# Fitting a helical minibinder to a Sphingomonas HEPN domain

How can a small helical protein cover a patch of aromatic and other hydrophobic side chains while also accommodating the histidines, arginines and carboxylates around it? That is the problem posed by this site on a HEPN domain-containing protein from Sphingomonas.

Target sequence: MSRTDGRAYARHLIDAAQHFLQSAVADYAPMTTEHRYYWTAISIELALKAWLSLVGFTDDQMRRTVGHDLAIARSLAEIEGLSFPDAAEPVLTLVHPFYMQGGFRRPNDVEWPAALLAQTLPFLTAFYAAISDTIAAVPPESVSAPATPT

Starting minibinder, 63 residues: MTIKEEAQELIDEIEEQIKINPSDDLEFALDLAKRIKEHADDPKLKELVKLEKIHYDILVEFQ

Predicted complex (target, then binder):
């Protein structure tokens, strides 16, 4: 079985994370603030899994061990050297129980504060850009071959 | 395909999946897909419906 290039999968996941985050804050009339929080949670999952893929986790390992548990995803990524931004902790804490258990549509008393999400956006944007830059800095195996052939 | 056609295809798939495995997350995805269809004249929503399809695939994968 050909090993899937973990860098290529990480690139796919981080690009998707950036698109979900950009869409969560874009002026799309169909999206409510609760939808925007949900999509921000998706973007966090994808970004953390991009890091895990870069460091060697397979898709199967991530499905079995992480699933949609943002706390586990974050913990594993930090063990592997990623530093989750402190400024995004309030958003992570707010979305985690709903994201893991599928509670975003259920009646809830959460107000889903737009200001908190807006304050968090620059920190998540910078966080995903740093992951993207790290992925781009890893040379493909064939490109990193030393020296010139004769 | 038009945005309206893509949104309707997604609505149909989500509704079928809800019959198989009901979930609050699928209902929430359905709500957004229906909202996208209602605004389908806005060409900016082409990217949104694409991402909503990816989101649906993620939801189904874990069932």
């Amino acid at each position: 079985m050909s090993r899937t290039d973990g860098r290529a999968y990480a690139r796919h996941l981080i690009d998707a994370a950036q698109h979900f985050l950009q869409s969560a804050v874009a002026d799309y009339a169909p999206m409510t603030t609760e939808h925007r929080y949900y999509w921000t949670a998706i973007s966090i999952e994808l970004a953390l899994k991009a890091w895990l893929s870069l460091v060697g986790f397979t898709d199967d390992q991530m499905r079995r061990t992480v699933g949609h548990d943002l706390a586990i995803a974050r913990s594993l990524a930090e063990i592997e050297g990623l530093s989750f931004p402190d400024a995004a902790e309030p958003v992570l804490t707010l979305v985690h129980p709903f994201y893991m258990q599928g509670g975003f549509r259920r009646p809830n008393d959460v107000e889903w504060p737009a200001a908190l999400l807006a304050q968090t956006l620059p920190f998540l944007t910078a966080f995903y850009a740093a992951i993207s830059d790290t992925i781009a800095a890893v040379p493909p195996e064939s490109v990193s071959a030393p020296a010139t052939p004769t | 395909m038009t945005i309206k056609e893509e949104a309707q295809e997604l609505i149909d798939e989500i509704e079928e999946q809800i019959k198989i495995n009901p979930s609050d997350d699928l209902e929430f995805a359905l709500d957004l897909a229906k909202r996208i269809k209602e605004h389908a004249d806005d060409p900016k929503l082409k990217e949104l419906v694409k991402l909503e399809k990816i989101h649906y695939d993620i939801l189904v994968e874990f069932q």

The binder meets the site with its second and third helices. Each mutant is made from the running best and compared with it, and its swaps are carried forward only if it ranks better. All structures and binding effects here are computed, not measured, and may be mistaken.

## L32Y

Problem: Binder Leu32, in helix 2, rests against target Pro30, Met31, His35 and Trp39. What happens with tyrosine in its place?

Solution: The mutant ranks worse. Tyrosine touches the same residues, but the binder shifts, and its Leu48 loses target Met31 and Trp39. New contacts form elsewhere, yet the ring is probably too bulky for this spot.

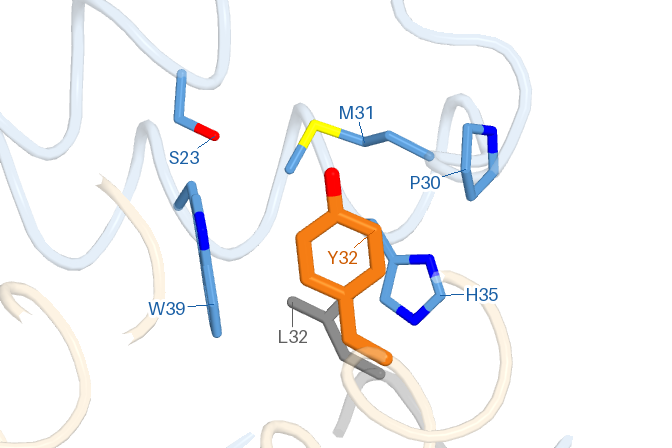
L32Y near target Pro30, Met31, His35 and Trp39, with the old side chain gray, the new one orange and target residues blue. Dashes in these pictures mark polar contacts in a single prediction; some don't hold up in repeat predictions, and the text doesn't count them.

## F28T/L48M

Problem: Binder Phe28, in helix 2, touches target Glu34, His35, Tyr38, Phe104 and Arg105. Binder Leu48, in helix 3, meets target Tyr28, Met31 and Trp39. How do threonine and methionine compare?

Solution: They come out far behind in the prediction, with no reliable placement of the binder. Altering two hydrophobic contact points probably costs too much packing, though neither swap can be singled out.

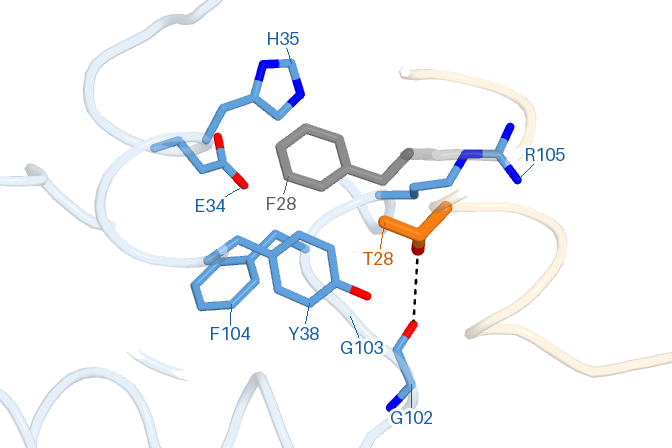
F28T with target Glu34, His35, Tyr38, Phe104 and Arg105.

## E52V

Problem: Binder Glu52, in helix 3, lies against target Trp39. What does uncharged valine do there?

Solution: Predicted affinity is lower. Valine still touches Trp39, while binder Glu61 loses its salt bridge to target Arg63, along with a like-charge approach to target Asp59. Valine branches close to the backbone, which may suit this helical position poorly.

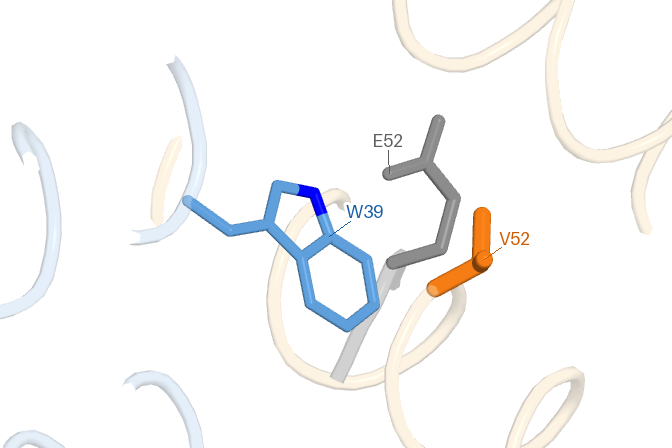
E52V beside target Trp39.

## R35S

Problem: Binder Arg35, in helix 2, leans on target Pro30. How does the much shorter serine fare?

Solution: It comes out behind in the prediction. Serine hardly reaches Pro30, and among other rearrangements binder Ile54 loses target Phe20. The long hydrocarbon stem of arginine probably covers the proline better, and serine is also a weaker helix former.

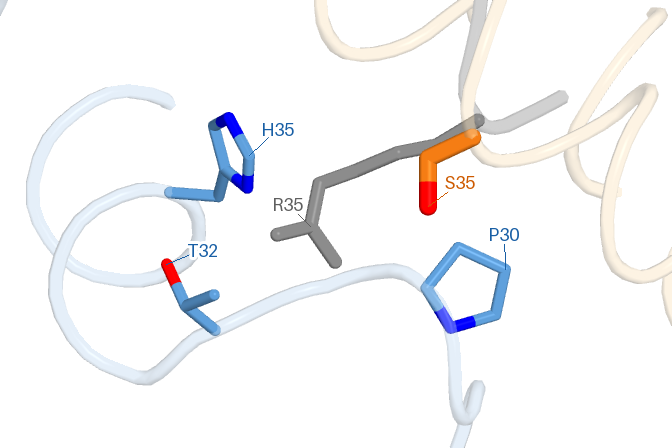
R35S with target Pro30, Thr32 and His35.

## L32M

Problem: What if binder Leu32, among target Pro30, Met31, His35 and Trp39, becomes flexible methionine?

Solution: The swap is predicted to be damaging. Methionine keeps the other partners but misses Trp39. Together with the tyrosine result, this suggests that leucine's compact shape matters as well as its hydrophobicity.

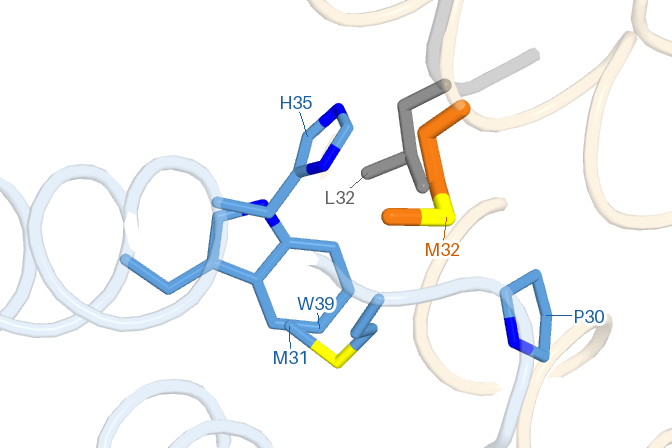
L32M among target Pro30, Met31, His35 and Trp39.

## L45Y

Problem: Binder Leu45, in helix 3, sits against Tyr28 and Pro30 in a target loop. What does tyrosine change?

Solution: This mutant ranks worse. Tyrosine keeps both contacts and adds a hydrogen bond to the backbone of target Ala29. Farther along the helix, however, binder Glu61 loses its salt bridge and binder Phe62 leaves target His68, so the local gain may carry a distant cost.

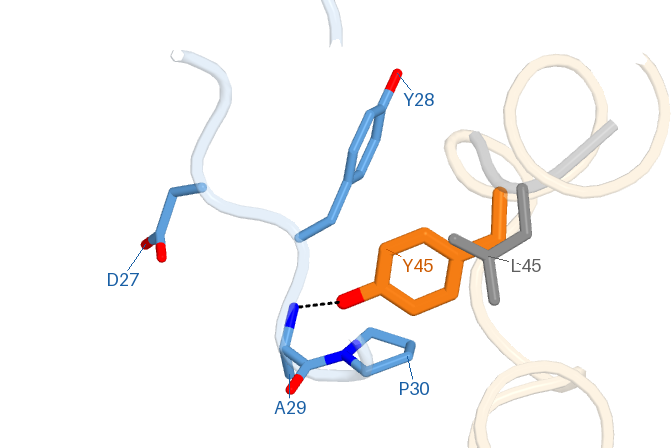
L45Y beside target Tyr28, Ala29 and Pro30.

## K44Y/E52W

Problem: In helix 3, binder Lys44 grazes target Asp27 and Tyr28, and binder Glu52 meets target Trp39. What follows when both become aromatic?

Solution: The pair ranks far worse, and no convincing complex emerges. Tryptophan may crowd target Trp39, but the tyrosine could also contribute.

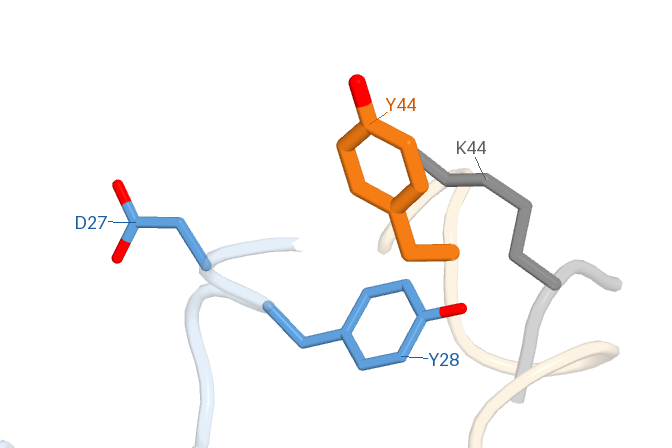
K44Y with target Asp27 and Tyr28.

## E27D/I36H

Problem: In helix 2, binder Glu27 touches target Arg105, and binder Ile36 touches target Pro30. How do aspartate and histidine perform?

Solution: Together they are predicted to be severely damaging, and the binder's position becomes uncertain. The shorter acid may lose reach, or the polar histidine may cover proline poorly. Their effects cannot be separated here.

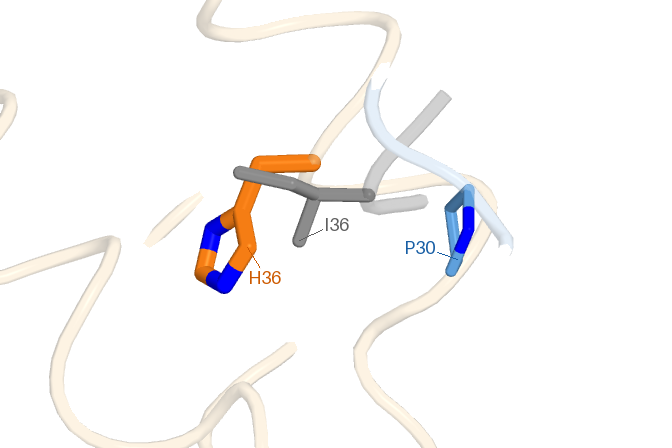
I36H beside target Pro30.

## E52A

Problem: What if binder Glu52, against target Trp39, is trimmed to alanine?

Solution: Predicted affinity is higher, and E52A enters the running best. Alanine only brushes Trp39, and binder Glu61 no longer sits close to the like-charged target Asp59. Since valine also removed the charge at position 52 but ranked worse, the likely advantage is a small, helix-friendly residue that leaves the tryptophan room.

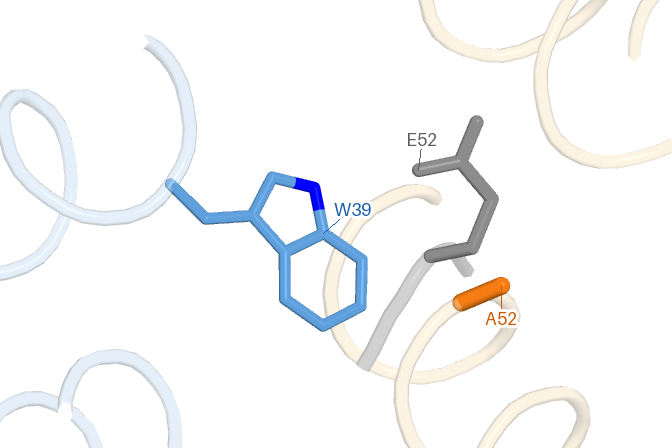
E52A beside target Trp39.

## L48I

Problem: Binder Leu48 now contacts target Tyr28, Pro30, Met31 and Trp39. How does its isomer isoleucine compare?

Solution: Predicted affinity is much lower. Isoleucine keeps Tyr28 and Trp39 and reaches target Ser23, but gives up Pro30 and Met31. Moving the branch toward the backbone seems to spoil the fit against the loop, even with no change in size.

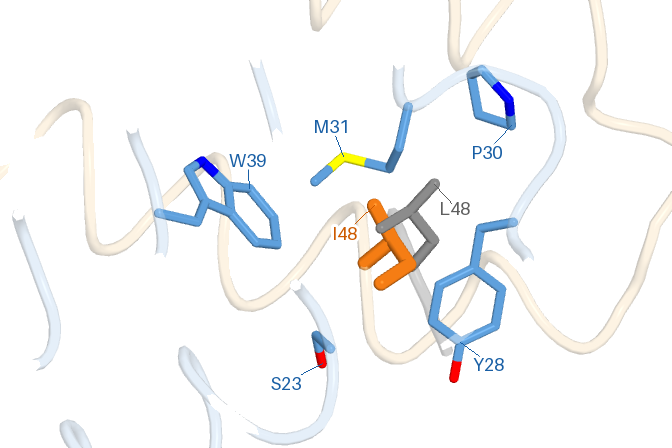
L48I among target Ser23, Tyr28, Pro30, Met31 and Trp39.

## L51A

Problem: Binder Leu51, in helix 3, touches target His19 and Trp39. What is the effect of cutting it back to alanine?

Solution: The mutant comes out ahead in the prediction, so L51A joins E52A in the running best. Alanine stays against Trp39 and, in this model, loses His19. Adjacent small residues may let the helix settle more comfortably over the broad indole ring.

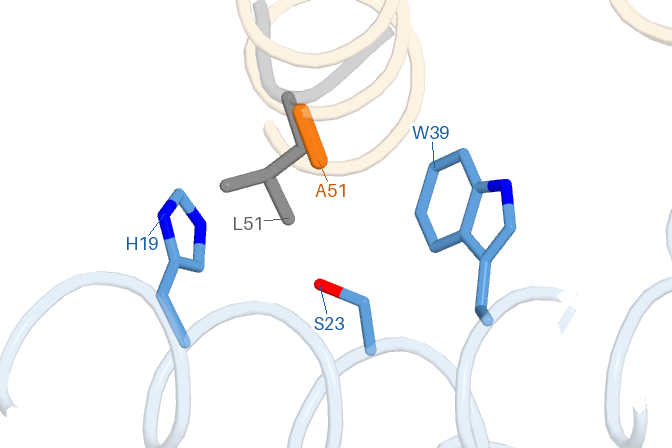
L51A with target His19, Ser23 and Trp39.

## E47T/L48I

Problem: Binder Glu47, in helix 3, skims target Tyr28, while binder Leu48 contacts target Tyr28, Pro30, Met31 and Trp39. What do threonine and isoleucine do together?

Solution: They rank far worse. Threonine only grazes target Ser23 and Tyr28, and isoleucine again gains Ser23 and loses Pro30. Binder Leu32 and Ile36 also leave that proline. L48I was very costly alone and may be enough to explain the result.

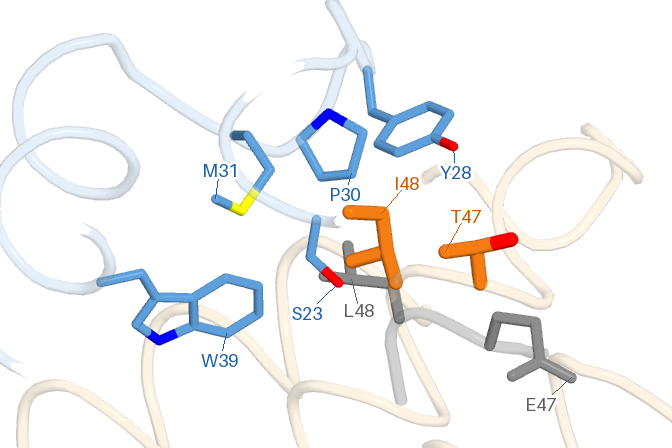
E47T/L48I with target Ser23, Tyr28, Pro30, Met31 and Trp39.

## I36P

Problem: Binder Ile36 helps cover target Pro30. What happens if it becomes a proline itself?

Solution: The mutant falls far behind in the prediction and has no dependable bound arrangement. Proline lacks the backbone NH needed for helical hydrogen bonding, so it probably distorts helix 2.

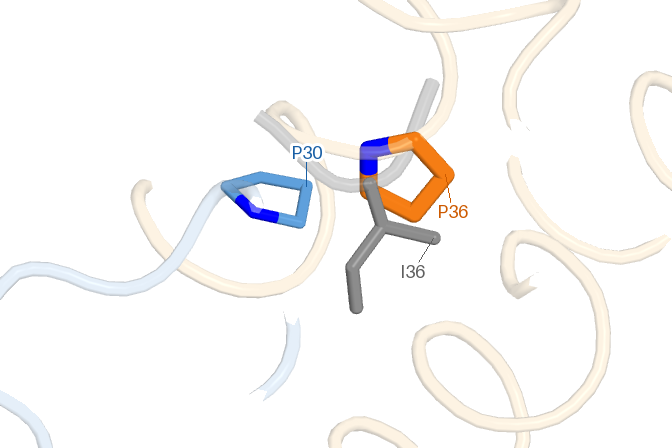
I36P beside target Pro30.

## E47I

Problem: Binder Glu47 makes only glancing contact with target Tyr28. How does hydrophobic isoleucine fare there?

Solution: It is predicted to be highly damaging. Isoleucine touches Tyr28 just as lightly, so the contacts do not explain the loss. Glutamate may serve the binder's own helix or surface charge better.

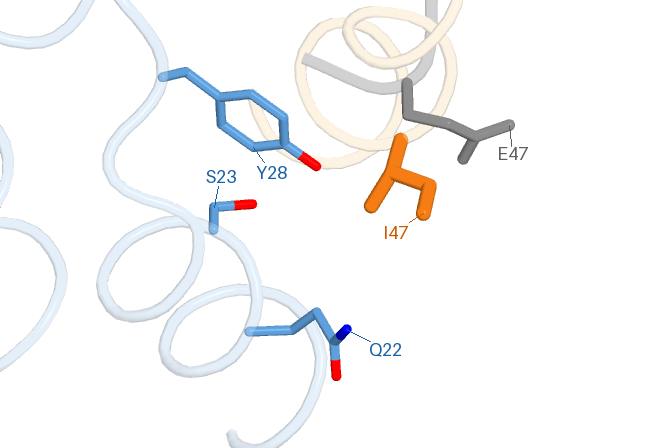
E47I near target Gln22, Ser23 and Tyr28.

## D25Q

Problem: In the running best, binder Asp25 of helix 2 forms a hydrogen bond with target Tyr38. What does neutral glutamine change?

Solution: Predicted affinity is about the same, so Asp25 stays. Glutamine rests against Tyr38 without the hydrogen bond, and binder Glu27 replaces binder Asp24 against target Arg105. The new packing may offset the lost bond.

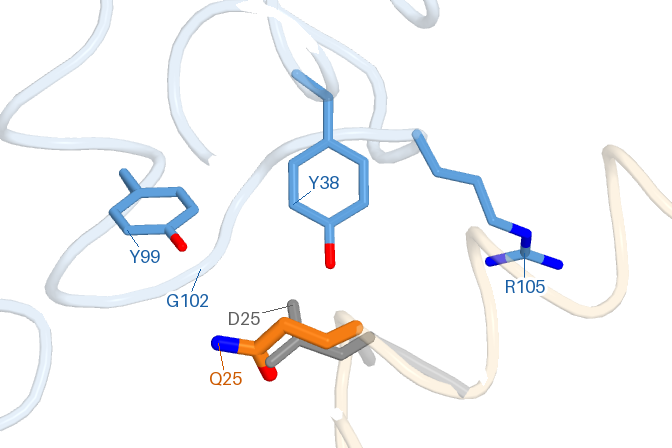
D25Q with target Tyr38, Tyr99, Gly102 and Arg105.

## F28L/F62E

Problem: Binder Phe28 now touches target Glu34, His35 and Tyr38, while binder Phe62, at the end of helix 3, touches target Arg63. What happens when the rings become leucine and glutamate?

Solution: The pair is predicted to be advantageous, and both swaps enter the running best. Leu28 nestles against target Tyr38 and Phe104. Glu62 forms a hydrogen bond with target His68, despite lying near the like-charged target Glu45. A neater hydrophobic fit, the new polar contact or both could be responsible.

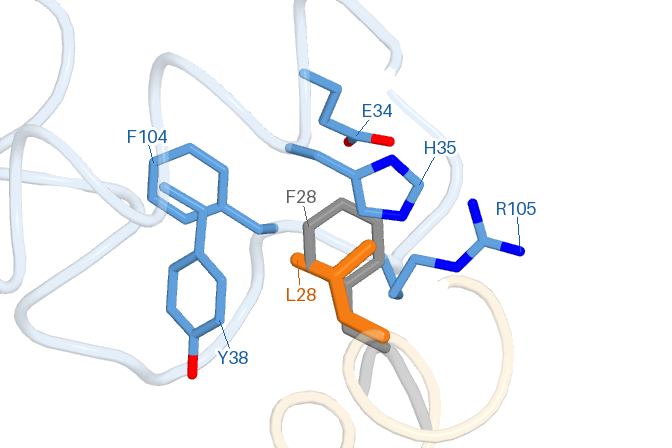
F28L among target Glu34, His35, Tyr38 and Phe104.

## D25L

Problem: Binder Asp25 still shares a hydrogen bond with target Tyr38. How does leucine compare?

Solution: It ranks far worse. Leucine contacts target Tyr38 and Gly102, but its side chain cannot form hydrogen bonds. Glutamine also lost the bond and was tolerated, so the likelier trouble is a wholly nonpolar group in a position that prefers a polar one.

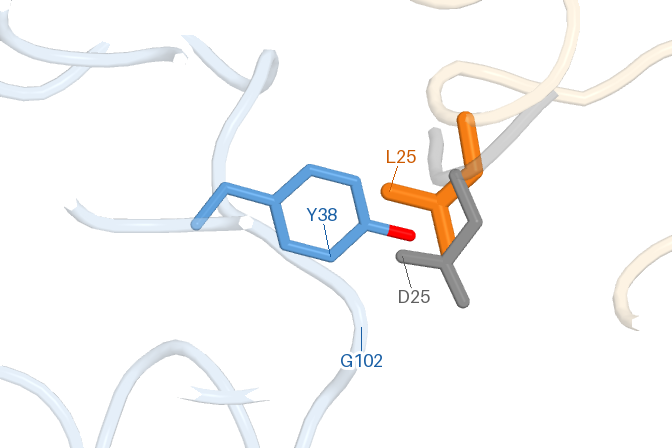
D25L with target Tyr38 and Gly102.

## D31Q

Problem: Binder Asp31, in helix 2, makes a hydrogen bond to target His35. What if it becomes glutamine?

Solution: The swap is predicted to be tolerated, ranking about level, and is not carried forward. Glutamine loses the bond and just brushes target Arg106, which suggests that this hydrogen bond contributes little.

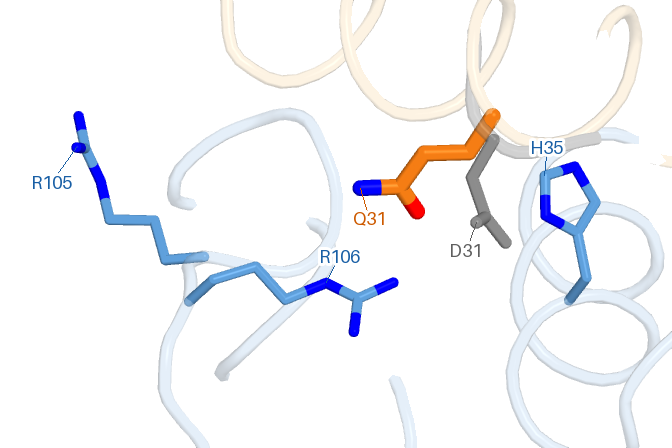
D31Q near target His35, Arg105 and Arg106.

## E27D/R35E

Problem: Binder Glu27 now has no lasting target contact, and binder Arg35 leans on target Pro30. What comes of shortening the first and reversing the charge of the second?

Solution: Predicted affinity is far lower. Binder Asp27 still has no steady partner and binder Glu35 still meets Pro30, so the contacts offer no explanation. Added negative charge on an already acidic helix may be unfavorable, but neither swap was tried alone.

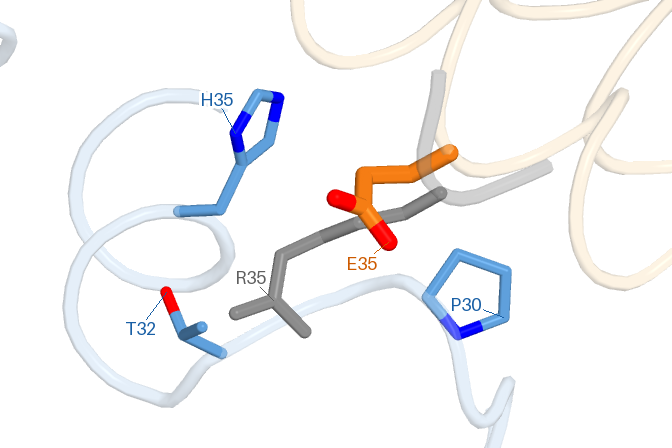
R35E with target Pro30, Thr32 and His35.

## The resulting design

The overall best carries F28L/L51A/E52A/F62E. It ranks far better than the starting design, and its interface is predicted with confidence.

Final sequence: MTIKEEAQELIDEIEEQIKINPSDDLELALDLAKRIKEHADDPKLKELVKAAKIHYDILVEEQ

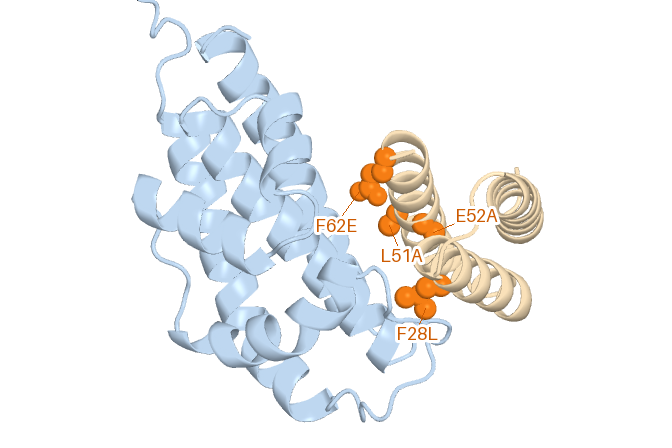
The whole final complex, with the target pale blue, the binder pale orange and the F28L/L51A/E52A/F62E side chains as orange spheres.

## What this target wants from a binder

The predictions favor closely fitted hydrophobic cover for target Tyr28, Pro30, Met31 and Trp39. Binder Leu32 and Leu48 supply its center, supported by Arg35, Ile36, His39 and Leu45 around the proline. Small residues are preferred at binder positions 51 and 52, where both alanines contact target Trp39 in the final model. Binder Ile54, His55 and Ile58 cover target Phe20, and His55 also hydrogen bonds to target Tyr38, though these positions were never varied.

Toward the edges, the predictions favor a polar side chain at binder position 25 and retention of binder Glu47, and they accept aspartate or glutamine at 31. Leucine at 28 and glutamate at 62 are supported only as a pair.

They argue against tyrosine at binder positions 32 and 45, methionine at 32, serine at 35, proline at 36, and side chains branched next to the backbone at 47, 48 and 52. At this site, shape appears to matter more for predicted affinity than extra hydrophobic bulk or an additional hydrogen bond.